The target was Endonuclease ALBA3 from Plasmodium falciparum: MASTEEVSQERSENSIQVSMTKKPTFYARIGKRMFTGNEEKNPFDEVIITGLGNATKIAIGAASIMEKEDIGQIVKVQTAYFSSDRINRRIPKITIVLKKHPDFVAN

The starting antibody Fv, numbered sequentially along each chain, was: VH: QVQLVQSGAEVKKPGASVKVSCKASGYTFTRNTIHWVRQAPGQGLEWMGYIDPTDGYTSYHQNFKDRVTMTRDTSISTAYMELSRLRSDDTAVYYCAREGPGNFSDFELAIWGQGTTVTVSS VL: DIVMSQSPSSLSASVGDRVTITCKSSQSLLEKDLGKDFLAWYQQKPGKSPKLLIYWASTRESGVPDRFSGSGSGTDFTLTISSLQPEDFATYYCQQDGDDYTFGQGTKLEIK

Predicted complex (target, then binder):
């Protein structure tokens, strides 16, 4: 019970699923806070950014901002396509894993 | 007790600069973004920009981008806002405010300084 | 910039009245995955700093009386005071806080 909830929360807590409703800077700010932590939450060592369909560009944009600003380093980029029986279309998905940049200081 | 305490009132002439300080206490200064918001007499609130004390990253509203500089000194837990080339319509109360500490997506301004009155007159 | 429009610009009401203030954004403030609208409400009394009332459109800040409630989603938002008290005499501001952090122009509430 507790271990299942802990695993689910941990995975969900450091994962950012982006959408087309916000700009890349919005999601980059969330990722930066995940590396910084706050008085209530410990910082993460990794941040995972995912995007589906048109939102893949937002995910790339957010990750790129974090790398450009020396907040994180992209350590894995995984792409996939999903097929739908009903639509006969492939839906792109991107998963980007970042580690905290060695020069990023949360003091 | 979380507090933001701002520097005292300033009277300036057009063309001068003003630097307002915002000293934080009761929390870890580098863990929350500080925003600057001003309010001209009888007017509404106007967002100027923010600084992330973690690394000094700044984001400015386009109206202030050419004249505002936001900085911080982590050794004394203090944020600063400097506005240059002052005009009479820069007369306002200037507030610093901190984002809430809750979720990683909590960007609301939960803690406010007392405000600093800046008067620009010839 | 996302434009935030408040209505009305001022109103008068009596103690005990139900008061409704509206805020409309030029773009949706909803983040679909989080299921949250990035919209906050502030109260400001004369000569004082603003005070946070509501964030995420409908979440009441700690210590705020439950007569204050926020509602709406997307572009249309409402602050409601269910039974107006004398201390609620103030100016109220909405703010989008997800992107450009812009404020509405304010609504002055006078008690008569």

All structures and binding effects described here were computed, and experiments might show otherwise.

Predicted binding after heavy-chain T28Y/Y50M was far weaker than that of the starting sequence. In CDR-H1, T28 had hydrogen-bonded to target E39 through both backbone and side chain, while Y50 in CDR-H2 had rested against target R29. The variant could not be placed reliably on the target, and neither substitution could be blamed individually. Both were discarded.

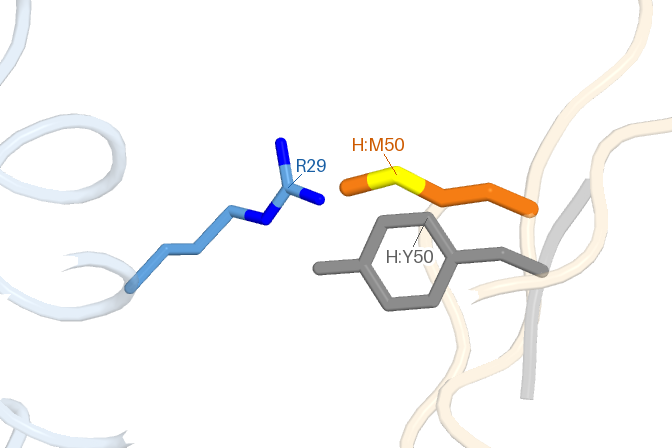
Heavy-chain Y50M is shown beside target R29, with the old side chain in gray, the new one in orange and the target in blue. These views use one predicted model apiece and draw its polar contacts as dashes; the text counts only contacts that most of the models share.

With heavy-chain I34M, modelled binding stayed about where it was. Neither residue at this CDR-H1 position made steady contact with the target. A hydrogen bond to target R29 and a salt bridge to target K22 disappeared elsewhere without evident cost, and the parent sequence was retained.

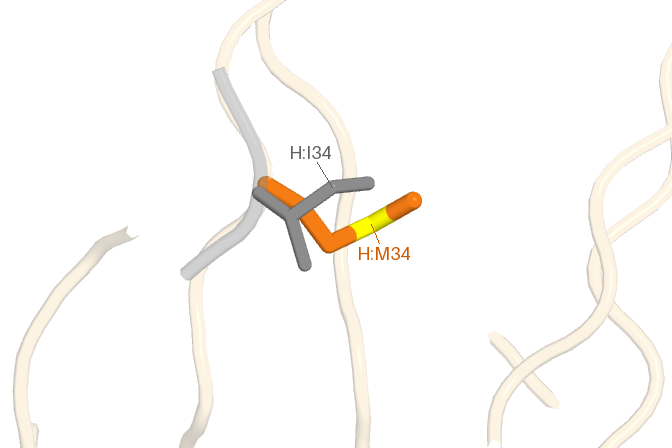
Heavy-chain I34M is shown with no target residue near enough to draw.

Introducing light-chain K32D/D33N raised predicted binding. In CDR-L1, K32 had lain against target T21, whereas D32 only grazed target S19 and T21. Light-chain D33 had hydrogen-bonded to target Q17; N33 kept the packing there and bonded to the backbone of target Q17 and V18. An amide can donate hydrogen bonds that a carboxylate cannot, which may have helped, although the substitutions were not separated. This variant became the parent sequence.

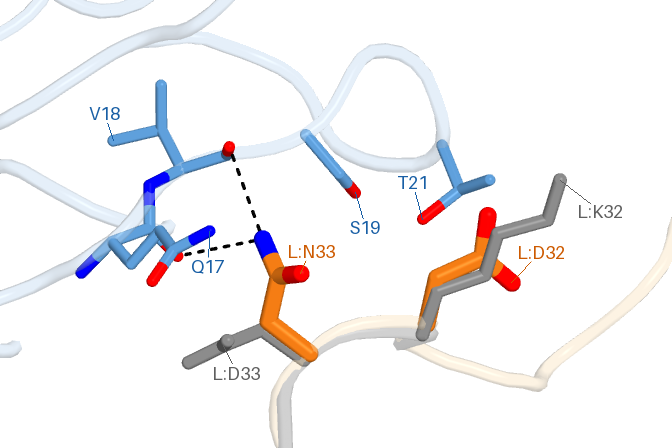
Light-chain K32D/D33N is shown with target Q17, V18, S19 and T21.

The computed interface for light-chain F38Y was likely as good as that of the parent sequence. Either ring packed against target F26, suggesting that the hydroxyl added little. New heavy-chain hydrogen bonds to target R33 and N107 brought no clear advantage, and the substitution was not kept.

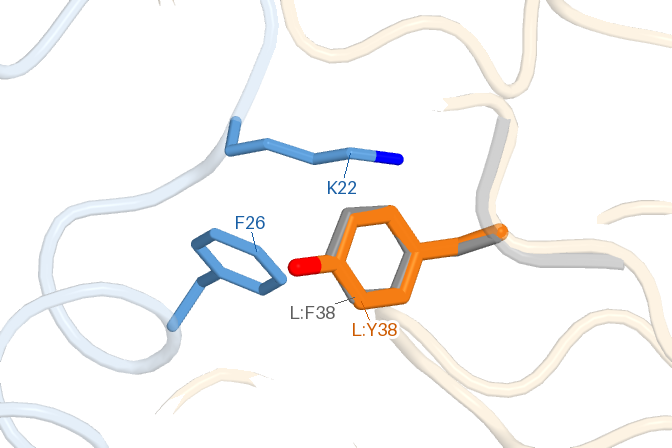
Light-chain F38Y is shown with target K22 and F26.

Binding after heavy-chain T33W was predicted to be much weaker. The small CDR-H1 threonine had hydrogen-bonded to target R29, whereas tryptophan merely packed against it, and heavy-chain Y50 lost its own packing on that arginine. The bulky indole plausibly disturbed this polar site, outweighing new CDR-H3 contacts with target N38 and E40. Threonine was retained.

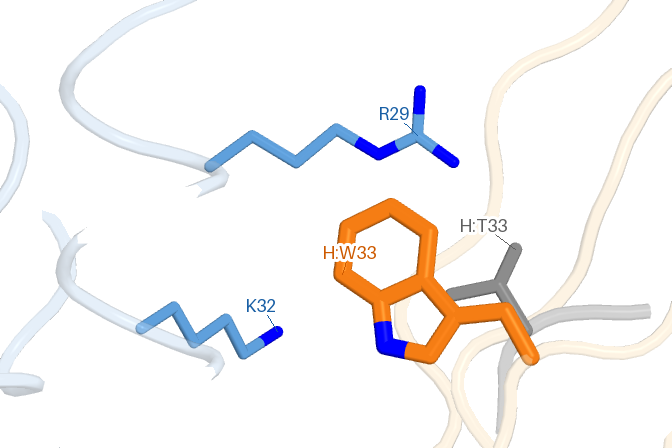
Heavy-chain T33W is shown with target R29 and K32.

With heavy-chain Y27R, predicted binding held roughly steady. The CDR-H1 tyrosine had leaned on target E39, but arginine scarcely reached it and formed no salt bridge despite its complementary charge. Contacts gained by heavy-chain T28 and T30 with target E39 and N107, respectively, may have compensated. The parent sequence stood.

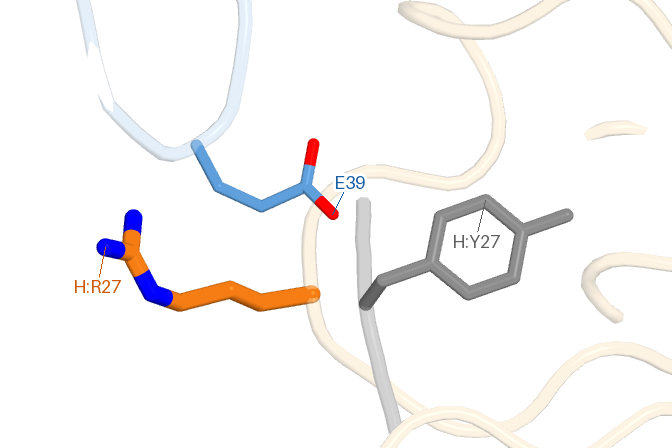
Heavy-chain Y27R is shown with target E39.

Introducing heavy-chain N103S together with light-chain N33F left modelled binding essentially intact. Heavy-chain position 103 only brushed the target with either residue. The light-chain phenylalanine gave up the asparagine's hydrogen bonds and lay across target Q17, V18 and S19, suggesting that packing could stand in for those bonds. Neither substitution was carried forward.

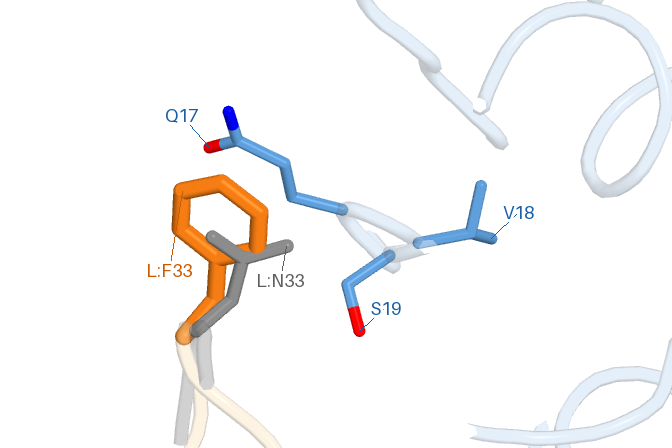
Light-chain N33F is shown with target Q17, V18 and S19.

For heavy-chain F104Y, the predicted interface was probably on a par with that of the parent sequence. Both CDR-H3 residues nestled against target R33, M34, K41 and F44 and made a backbone hydrogen bond to target R33. The shared aromatic ring appeared to supply what this patch required, and phenylalanine stayed.

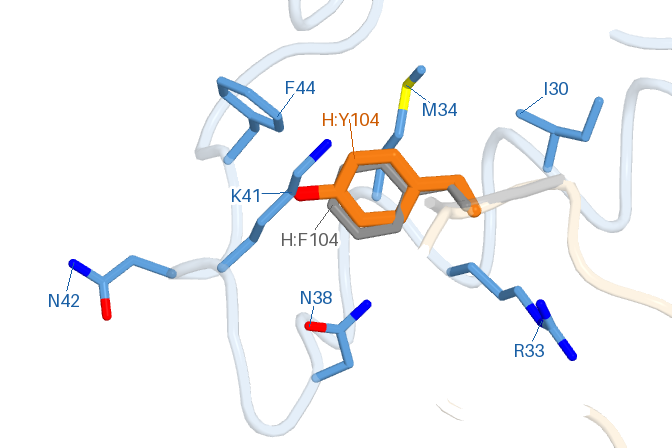
Heavy-chain F104Y is shown among target residues including R33, M34, K41 and F44.

Computed binding after heavy-chain F107E with light-chain F38W was far weaker. In CDR-H3, F107 had packed against target F26, R29, I30 and R33, and light-chain F38 had also met target F26. No dependable bound arrangement emerged for the variant, which was rejected. Disrupted packing on this helical surface was a plausible cause, though this variant alone could not apportion the loss.

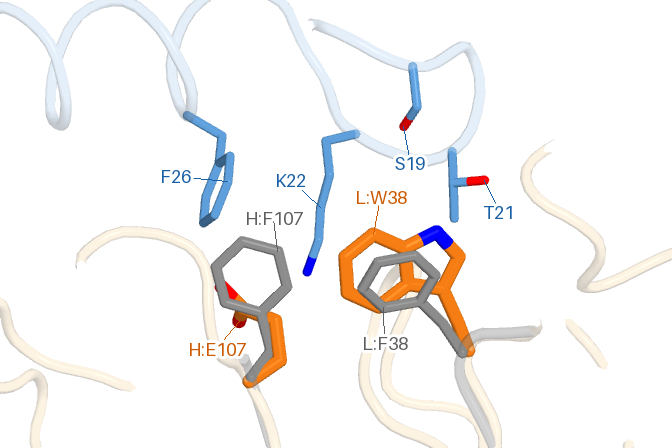
Heavy-chain F107E and light-chain F38W are shown with target S19, T21, K22 and F26, with the old binder overlaid on the new pose.

With heavy-chain T28K/Y57D, expected binding hardly moved. Heavy-chain position 28 traded a marginal contact with target E39 for packing on target N107 and a hydrogen bond to its backbone. In CDR-H2, Y57 had rested on target E69; D57 formed a salt bridge with target K32 but sat near that glutamate, so attraction and repulsion may have cancelled. The pair was not adopted.

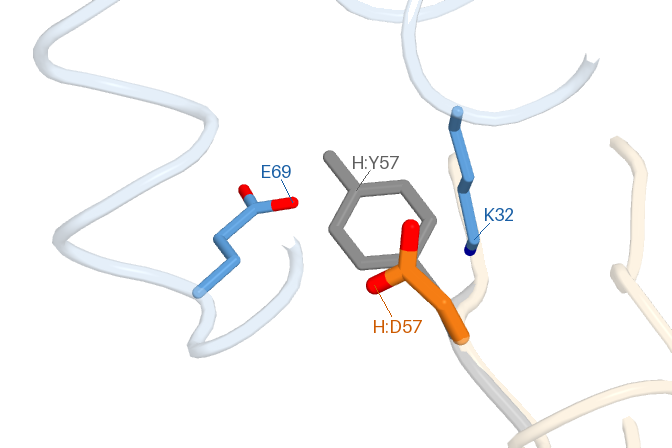
Heavy-chain Y57D is shown with target K32 and E69.

Introducing heavy-chain D52W left predicted binding about the same. This CDR-H2 position exchanged a salt bridge with target K32 for packing against target K32 and R33, whose long side chains can accommodate an aromatic face. Heavy-chain T33 also lost its hydrogen bond to target R29, suggesting that the T33W penalty owed more to bulk than to that bond. Aspartate was retained.

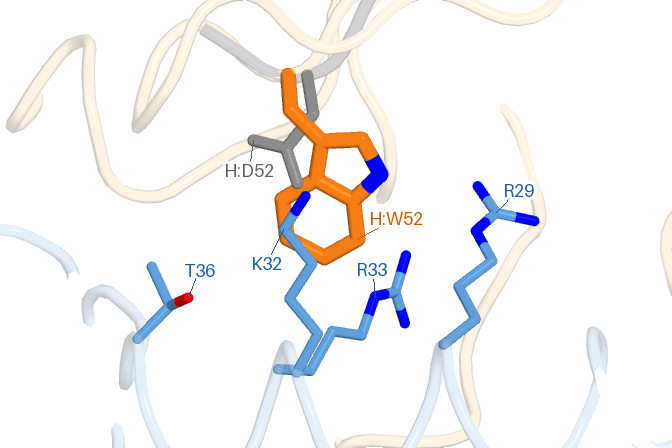
Heavy-chain D52W is shown with target R29, K32, R33 and T36.

The modelled interface for heavy-chain F107E alone was likely far worse than that of the parent sequence. Again the antibody could not be positioned with confidence, so this substitution sufficed for a large loss without light-chain F38W. Despite the nearby target R29 and R33, a carboxylate apparently could not replace a ring lying against the hydrophobic target residues F26 and I30. The variant was discarded.

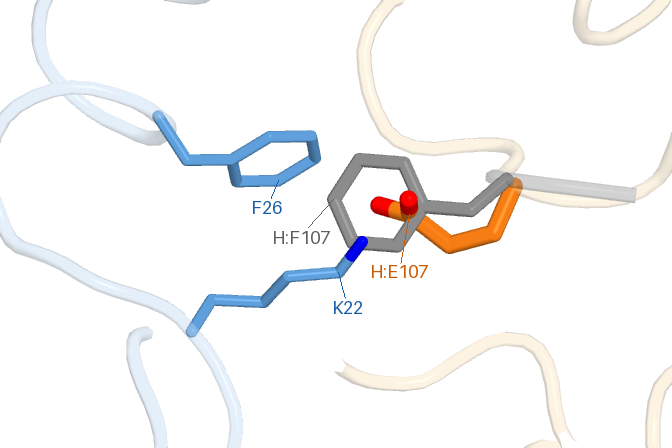
Heavy-chain F107E is shown with target K22 and F26, with the old binder overlaid on the new pose.

Predicted binding after heavy-chain D106S was stronger. Both CDR-H3 residues hydrogen-bonded to target R33 through their backbone, so the direct contacts did not explain the gain. Elsewhere, heavy-chain P101 came against target E39 and light-chain D99 formed a salt bridge with target K23, while CDR-H3 lost a hydrogen bond to target N38 and packing on target I30. The substitution entered the parent sequence.

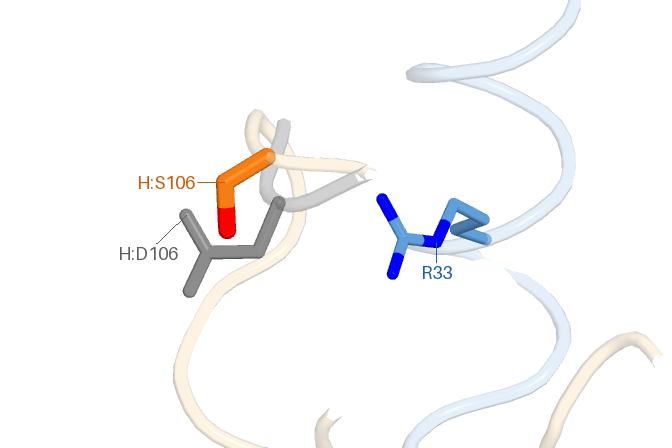
Heavy-chain D106S is shown with target R33.

With heavy-chain P101T, computed binding went up slightly. The CDR-H3 proline had packed against target E39 and made a backbone hydrogen bond to target N38. Threonine preserved that bond, packed against target N38 and E40, and added a hydrogen bond to the latter. A small hydroxyl-bearing side chain may suit this polar loop, and the substitution was kept.

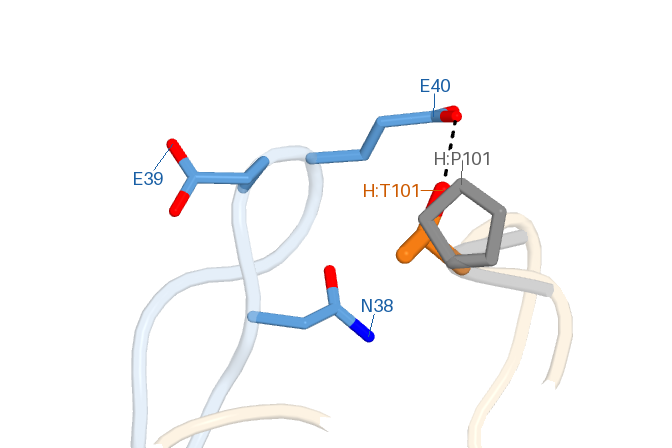
Heavy-chain P101T is shown with target N38, E39 and E40.

The best design overall combined light-chain K32D/D33N with heavy-chain P101T/D106S. It had a confidently modelled interface and was predicted to bind far better than the starting antibody.

Its sequence was: VH: QVQLVQSGAEVKKPGASVKVSCKASGYTFTRNTIHWVRQAPGQGLEWMGYIDPTDGYTSYHQNFKDRVTMTRDTSISTAYMELSRLRSDDTAVYYCAREGTGNFSSFELAIWGQGTTVTVSS VL: DIVMSQSPSSLSASVGDRVTITCKSSQSLLEDNLGKDFLAWYQQKPGKSPKLLIYWASTRESGVPDRFSGSGSGTDFTLTISSLQPEDFATYYCQQDGDDYTFGQGTKLEIK

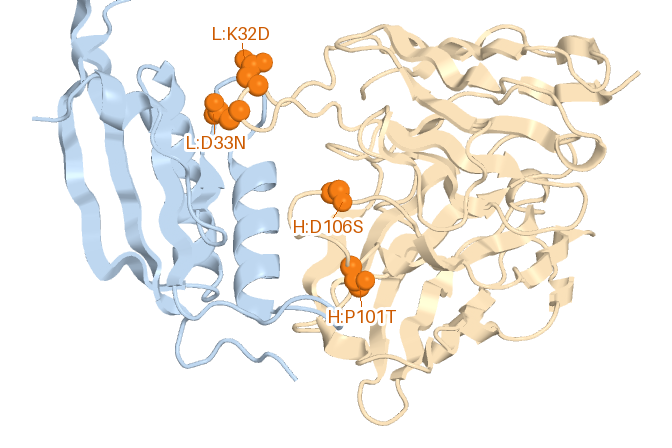
The final complex is shown with the target in pale blue, the binder in pale orange and the substituted side chains as orange spheres.

Taken together, the predictions favored aromatic side chains against the target's helical surface: heavy-chain F107 and a phenylalanine or tyrosine at light-chain position 38 on target F26, and either ring at heavy-chain position 104 beside target M34 and F44. Around these, heavy-chain D52, D55 and E99 paired with target R29, K32 and R33, although tryptophan was tolerated in place of D52. The preferred sequence had small, uncharged polar residues at heavy-chain positions 101 and 106, and the light-chain D32/N33 pair beside target Q17 to T21. The predictions argued against a negative charge at heavy-chain position 107, a bulky residue at heavy-chain position 33, and the combined heavy-chain T28Y/Y50M substitutions.